# A nanobody against a Bursaphelenchus peptidase S8 pro-domain protein

A phenylalanine on one of the target's loops stood out at this site, with several of the nanobody's hydrophobic side chains gathered around it. The target was a peptidase S8 pro-domain-containing protein from Bursaphelenchus, possibly just one domain of it. All structures and shifts in binding described here were computed, and none was checked by experiment.

Target sequence: MADQVTLKLKEADDNKAKEVAELYGFEVKGESFMESHYFLHYSNPSLTVEQKQTQLEQLNSDPFVHWAKSTSPKSV

Starting nanobody (VHH): QVQLVESGGGLVQAGDSLRLSCAASGRTSSLLAMGWFRQAPGKERERVASIILGLGITDYADSVKGRFTISRDNAKRTLYLQMNTLKPEDTAVYYCAAIDDDGRIYWGQGTQVTVSS

Predicted starting complex, target first:
Amino acid sequence: MADQVTLKLKEADDNKAKEVAELYGFEVKGESFMESHYFLHYSNPSLTVEQKQTQLEQLNSDPFVHWAKSTSPKSV
Amino acid sequence: QVQLVESGGGLVQAGDSLRLSCAASGRTSSLLAMGWFRQAPGKERERVASIILGLGITDYADSVKGRFTISRDNAKRTLYLQMNTLKPEDTAVYYCAAIDDDGRIYWGQGTQVTVSS
């Protein structure tokens, strides 16, 4: 399971993105590149695949979250 | 560590089309997203179009929806912006940008697009 997650909030809010990420065990990486989208890492890199999946599911249940999905770095 | 070079800008008339290209080189295997931004004289830089590379999800500014299309050619490591039905309001310097998996943002030098009435 990748260590990268893309978060889309229901509204653009950089502070809310940081608050929500931290609440569910993630860190926001960098500034917002796309409106309402944020790139996150798991705060604990030693999580098992099952633990990573659980944290992602919990993040997706948050009322401010539109969706969150695992992402992998890619070439253009 | 990533170099972005835009091309394809120019002077055109309202209603014309242009295609911008952004050639990426260097360490391009660790990118999360790429996009096009623009800045007109006296205005703040604004997002125009972007794509999340691993998901294929695109996003467009309201002012360009239906007229502009972002796309890419993986083999050429090139990002495109097809701009149709150009308006004088689209006049700006257009920048290619990319964000890597460490959150670092890379910018190209920009290419001028001027749309005359």

Numbering runs sequentially along each chain, without an antibody scheme. At the start, the binder's Ala33, Phe37, Ala97, Ile99 and Ile105 surrounded that phenylalanine, target Phe33. CDR1 lay along the target's C-terminal stretch, Pro73 to Val76, and CDR2 reached target Met34, Trp67 and their neighbours. Each round made one change to the best design so far and was compared with it.

## Round 1: leucine 55 to valine

Changing leucine 55 to valine in CDR2 weakened predicted binding. The leucine had rested against target Trp67, Lys69 and Thr71, whereas valine only grazed Ser70 and Thr71. Being a carbon shorter, it probably could not span that surface. Leucine stayed.

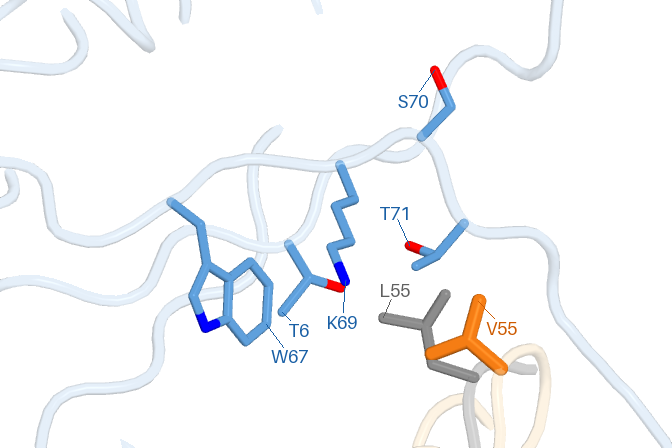
Leucine 55 to valine near target Trp67, Lys69 and Thr71, with the old side chain gray, the new one orange and target residues blue. Dashes in these pictures mark polar contacts in a single prediction; the text follows the consensus of the predictions, so the two can differ.

## Round 2: isoleucine 105 to leucine

Isoleucine 105 to leucine, in CDR3, left predicted binding about the same. Both isomers lay against target Phe33, so the position of the branch seemed to matter little. The change was not kept.

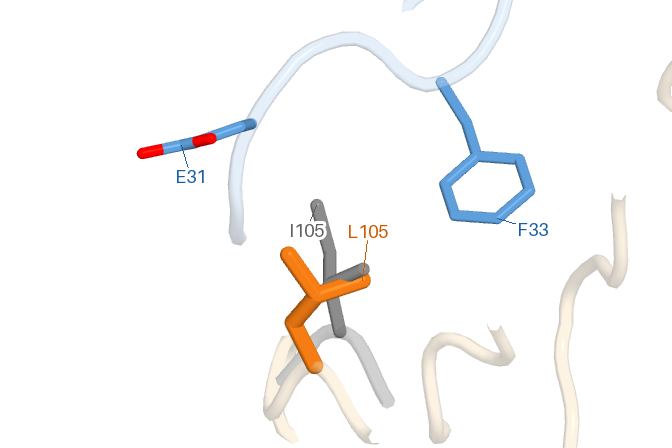
Isoleucine 105 to leucine beside target Glu31 and Phe33.

## Round 3: serine 29 to glycine

Serine 29 to glycine, in CDR1, made no real difference to predicted binding. Either residue only skimmed target Pro73, Lys74 and Ser75, suggesting that the hydroxyl contributed little. Serine remained.

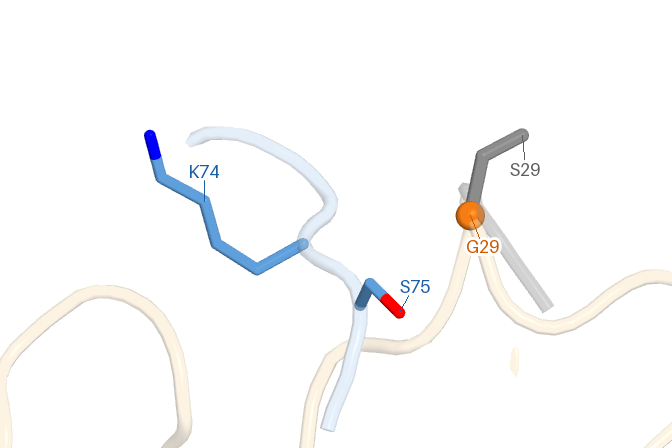
Serine 29 to glycine near target Lys74 and Ser75.

## Round 4: glycine 54 to serine

With glycine 54 changed to serine in CDR2, predicted binding held level. Glycine had scarcely reached target Ser72 and Lys74. Serine settled against Lys74, but this small, neutral contact apparently added little, and it was not adopted.

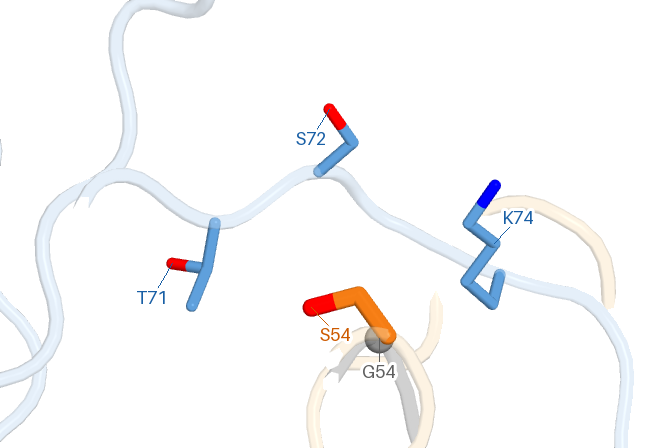
Glycine 54 to serine beside target Thr71, Ser72 and Lys74.

## Round 5: alanine 98 to leucine

Alanine 98 to leucine, in CDR3, brought a predicted loss. Neither residue did more than brush target Phe33. Contacts shifted elsewhere, with binder Leu55 leaving target Thr71 and binder Leu53 leaving target Val76, so the added bulk may have disturbed the loops indirectly. Alanine stayed.

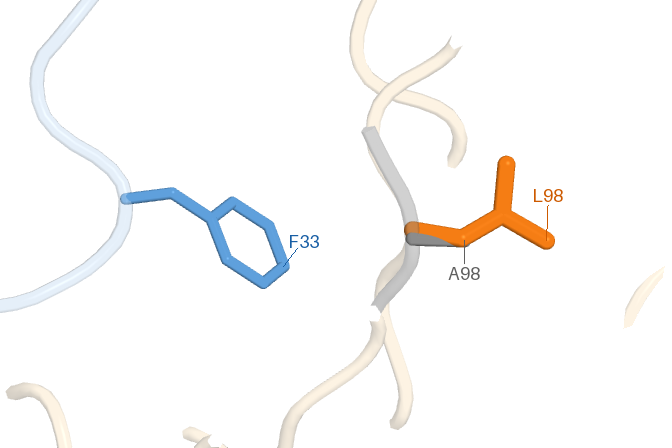
Alanine 98 to leucine near target Phe33.

## Round 6: glycine 54 to aspartate

Changing glycine 54 to aspartate produced a large predicted gain. Where glycine had offered almost nothing, aspartate fitted against target Thr71, Ser72 and Lys74, hydrogen-bonded to the Ser72 backbone and formed a salt bridge with Lys74.

A carboxylate can accept hydrogen bonds while pairing with a lysine's positive charge. Since serine had also touched Lys74 without benefit, these polar interactions were the likely cause. This became the best design so far.

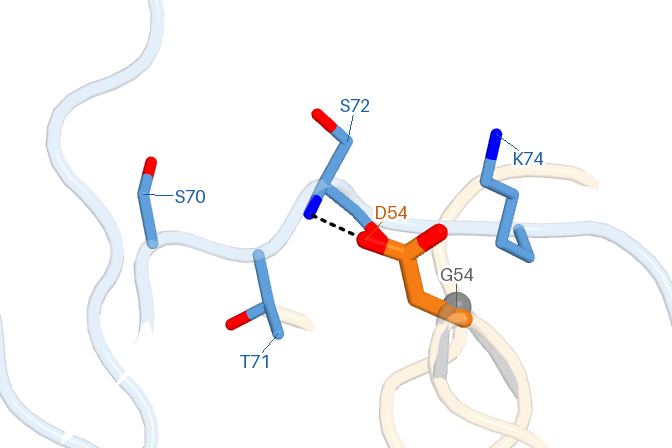
Glycine 54 to aspartate beside target Thr71, Ser72 and Lys74.

## Round 7: threonine 28 to arginine

Threonine 28 to arginine, in CDR1, made predicted binding stronger. Threonine had hardly met the target's last residues, while the longer arginine hydrogen-bonded to the backbone of Ser75 and lay against Val76.

Contacts around target Val76 also rearranged: binder Ser29 gained a backbone-to-backbone hydrogen bond and Leu31 moved against it, while binder Met34, Leu53 and Arg72 let go. Arginine may have helped align CDR1 with the end of the target chain. It was carried forward alongside Asp54.

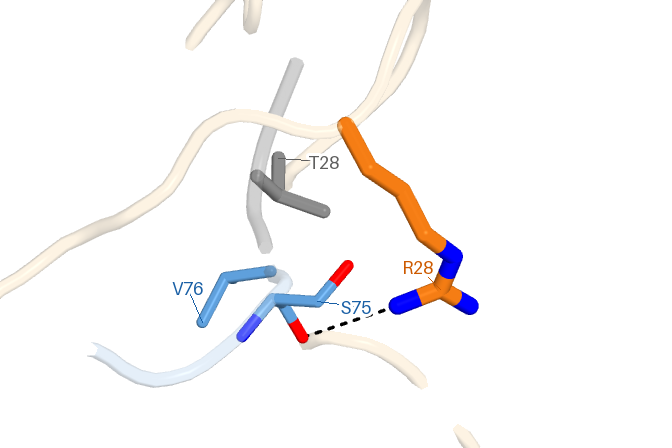
Threonine 28 to arginine beside target Ser75 and Val76.

## Round 8: isoleucine 52 to tyrosine

The design with isoleucine 52 changed to tyrosine, in CDR2, was predicted to bind worse. Isoleucine had touched only target Met34. Tyrosine spread across Thr6, Phe33, Met34, His37 and Phe39 and hydrogen-bonded to the Met34 backbone.

The wider contact did not explain the loss. Binder Leu55 came off target Lys69, so the large ring may have crowded the loop. Isoleucine was retained.

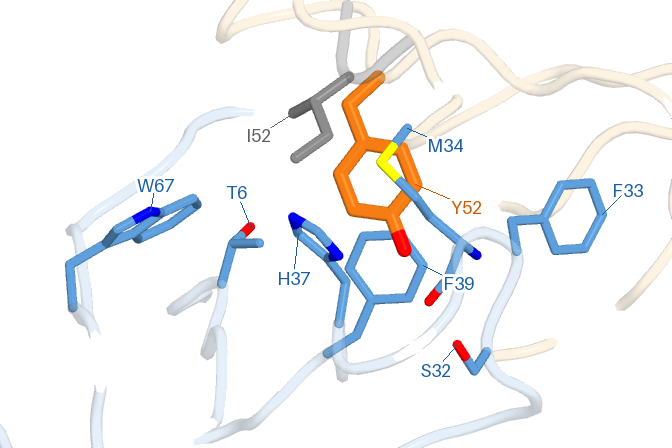
Isoleucine 52 to tyrosine among target Thr6, Phe33, Met34, His37 and Phe39.

## Round 9: arginine 27 to lysine

Arginine 27 to lysine, in CDR1, left predicted binding essentially unchanged. Arginine had only grazed target Val76, and lysine made no lasting contact. The swap preserved the charge at the fringe of the interface and was not kept.

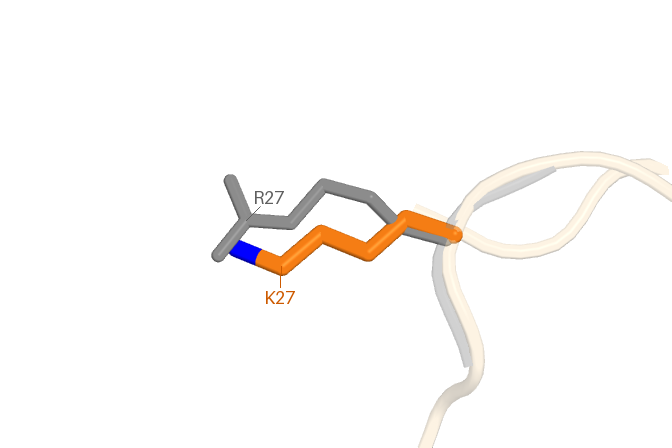
Arginine 27 to lysine, with no target residue close enough to be drawn.

## Round 10: arginine 28 to leucine

Predicted binding was weaker after arginine 28 was changed to leucine. Leucine's side chain cannot donate a hydrogen bond, and it lost both the link to the target's Ser75 backbone and the close fit against Val76. Binder Ser29 lost its backbone bond to Val76 too, consistent with arginine steadying this stretch. Arginine stayed.

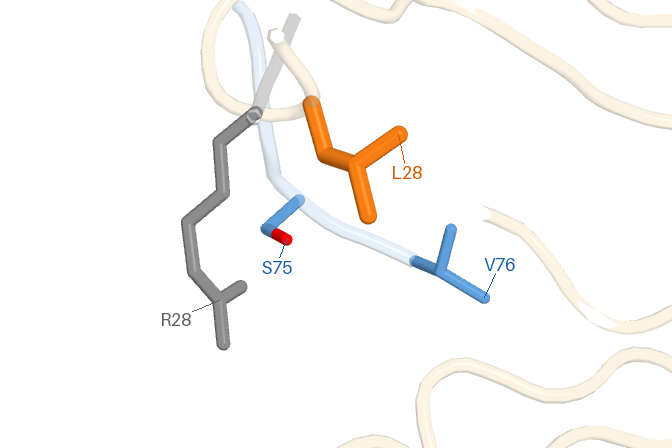
Arginine 28 to leucine near target Ser75 and Val76.

## Round 11: leucine 53 to phenylalanine

Leucine 53 to phenylalanine, in CDR2, was neutral for predicted binding. The ring kept leucine's contact with target Lys74 and also reached Val76, while binder Leu55 lost target Lys69. There seemed to be room for a larger residue but no net benefit, and leucine remained.

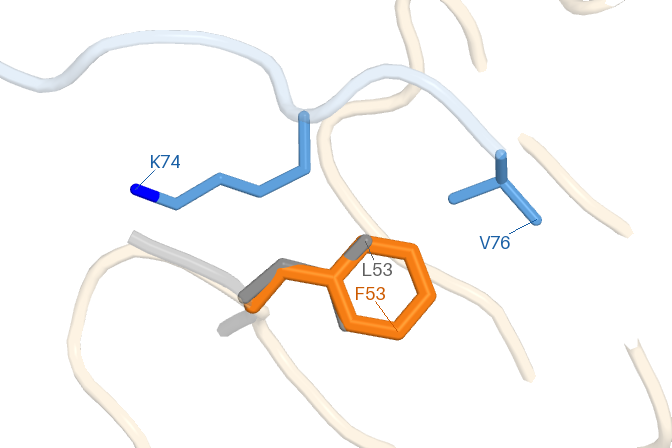
Leucine 53 to phenylalanine beside target Lys74 and Val76.

## Round 12: aspartate 54 to glutamine

Changing aspartate 54 to glutamine gave a predicted loss. The longer, uncharged glutamine still touched target Lys74, but lost the salt bridge, the hydrogen bond to Ser72 and the fit against Thr71. As with serine, polarity alone appeared to be insufficient. Aspartate was retained.

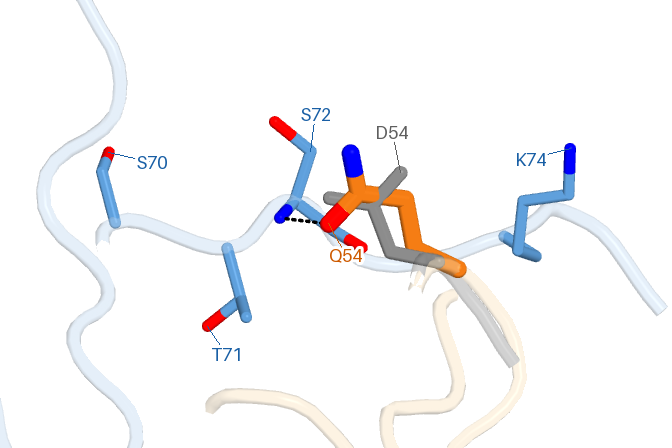
Aspartate 54 to glutamine beside target Thr71, Ser72 and Lys74.

## Round 13: isoleucine 105 to glutamine

Isoleucine 105 to glutamine had no appreciable effect on predicted binding. Glutamine leaned on target Phe33 as isoleucine and leucine had, suggesting that this edge of the cluster did not need a strictly hydrophobic residue. Isoleucine stayed.

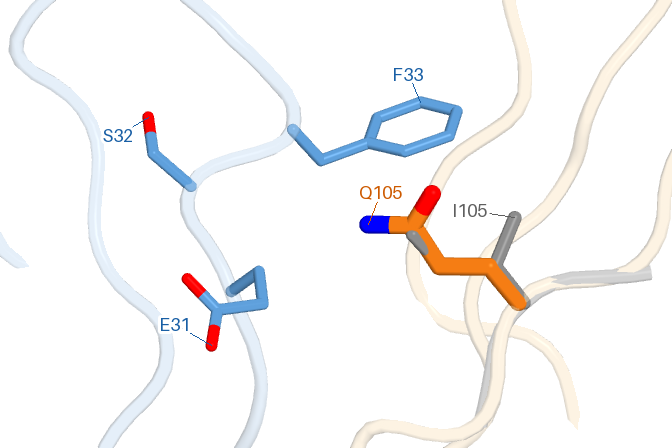
Isoleucine 105 to glutamine beside target Glu31, Ser32 and Phe33.

## Round 14: leucine 53 to valine

With leucine 53 changed to valine, the nanobody was predicted to bind worse. Valine still met target Lys74, but nearby binder Leu55 lost its contact with target Trp67. Given that phenylalanine was tolerated, a short side chain branching next to the backbone may have supported CDR2 less well. The change was dropped.

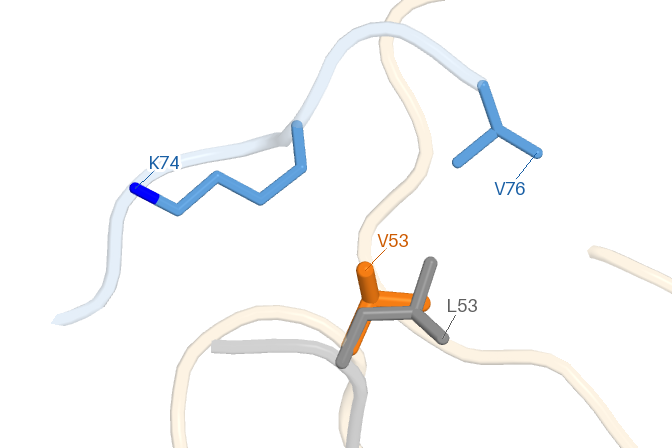
Leucine 53 to valine near target Lys74 and Val76.

## Round 15: arginine 28 to phenylalanine

Arginine 28 to phenylalanine made predicted binding much weaker. Arginine's hold on target Ser75 and Val76 disappeared, the ring found no stable contact, and binder Ser29 again lost its backbone bond to Val76. Hydrophobic bulk seemed a poor substitute for a flexible hydrogen-bond donor, so arginine remained.

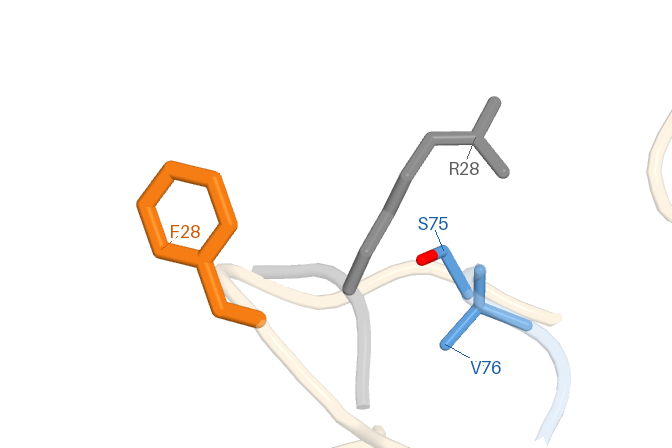
Arginine 28 to phenylalanine near target Ser75 and Val76.

## Round 16: isoleucine 57 to tryptophan

Predicted binding stayed about level when isoleucine 57 in CDR2 was changed to tryptophan. The indole kept isoleucine's contact with target Trp67 and extended to Lys69. The extra surface brought no evident advantage, and the change was not adopted.

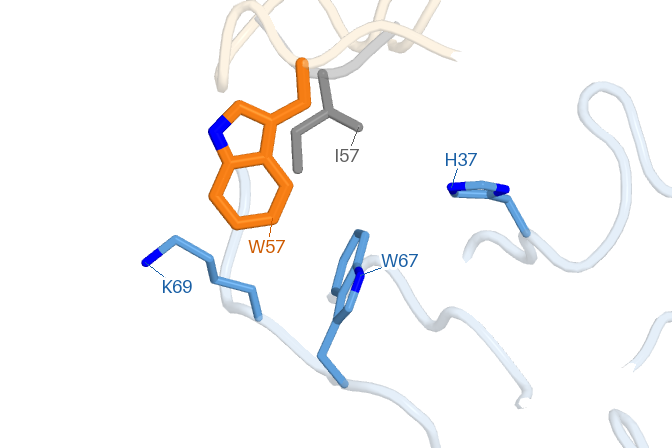
Isoleucine 57 to tryptophan near target His37, Trp67 and Lys69.

## Round 17: leucine 31 to tyrosine

Leucine 31 to tyrosine, in CDR1, resulted in neither a predicted gain nor a loss. The hydrogen bond to target Lys74 survived, as it joined the two backbones. Binder residues 28, 29 and 31 lost their contacts with target Val76, perhaps offset by binder Ser30 meeting target Pro73 and Lys74. Leucine stayed.

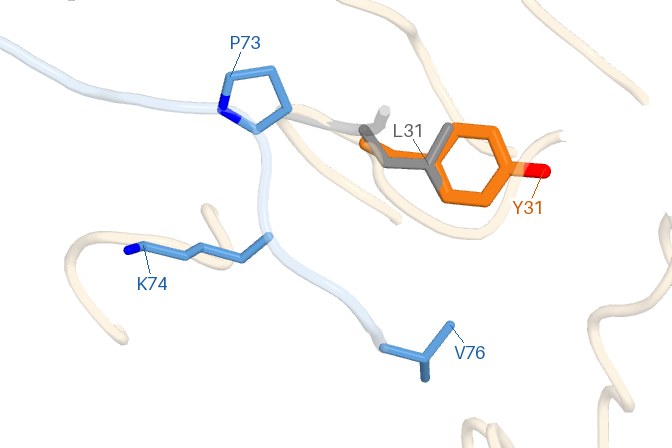
Leucine 31 to tyrosine near target Pro73, Lys74 and Val76.

## Round 18: isoleucine 52 to histidine

Changing isoleucine 52 to histidine yielded a predicted gain. Histidine kept the contact with target Met34, added Thr6, Phe39 and Thr71, and hydrogen-bonded to Thr6. Elsewhere, binder Asp101 gained a further hydrogen bond to target His41.

Tyrosine had also broadened the contact, but histidine's smaller ring found a polar partner in Thr6 and left binder Leu55 on target Lys69. Size and hydrogen-bond placement probably made the difference. Histidine was carried forward.

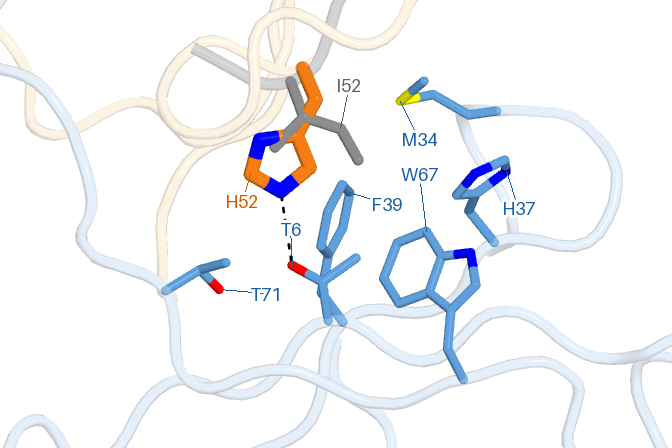
Isoleucine 52 to histidine among target Thr6, Met34, Phe39 and Thr71.

## Round 19: aspartate 102 to serine

Aspartate 102 to serine, in CDR3, left predicted binding much as it was. Aspartate had only skirted target Lys29 and His41, and serine just brushed Lys29. With no salt bridge to lose, the charge apparently mattered little. Aspartate remained.

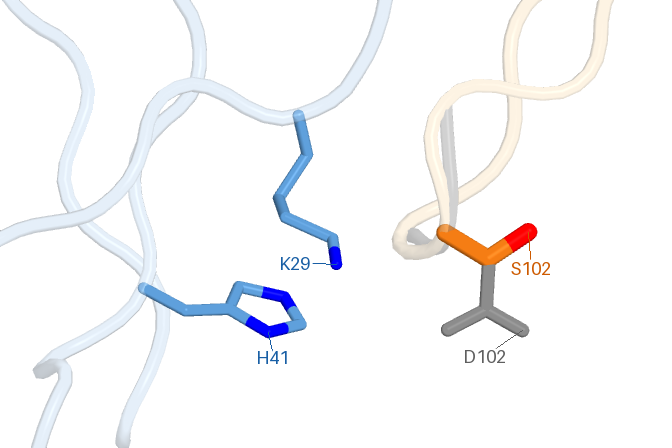
Aspartate 102 to serine near target Lys29 and His41.

## The resulting design

The best design overall came from round 18 and combined threonine 28 to arginine, isoleucine 52 to histidine and glycine 54 to aspartate. Its predicted binding was much stronger than the starting nanobody's, and its interface was modelled with confidence.

Final sequence: QVQLVESGGGLVQAGDSLRLSCAASGRRSSLLAMGWFRQAPGKERERVASIHLDLGITDYADSVKGRFTISRDNAKRTLYLQMNTLKPEDTAVYYCAAIDDDGRIYWGQGTQVTVSS

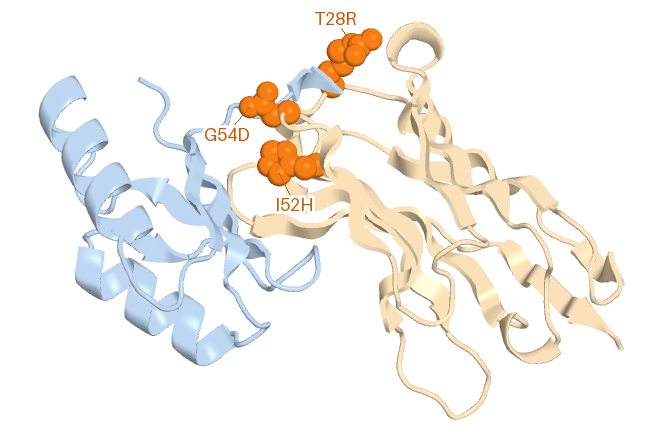
The whole final complex, with the target pale blue, the binder pale orange and the side chains that differ from the start as orange spheres.

## What this target wants from a binder

The predictions favored well-placed polar groups around a hydrophobic core. Binder position 54 did best with aspartate, short and acidic, engaging target Lys74 and the Ser72 backbone. Position 28 favored arginine, a long side chain able to reach the target's C-terminal end. Position 52 favored histidine, a compact ring that could hydrogen-bond to target Thr6 while lying against Met34 and Phe39.

In the modelled core, binder Leu32, Ala33, Phe37, Ala97 and Ile99 covered target Phe33 and Phe39, although none of them was varied. Position 55 favored leucine's reach across target Trp67, Lys69 and Thr71, and position 53 accepted leucine or phenylalanine. Binder positions 27, 29, 31, 57, 102 and 105 tolerated the substitutions tried.

The predictions argued against valine at 53 or 55, leucine at 98, tyrosine at 52, neutral residues in place of Asp54, and hydrophobic replacements for Arg28, especially phenylalanine. Simply covering more of the target did not reliably strengthen predicted binding, and each predicted gain came with a new hydrogen bond or salt bridge.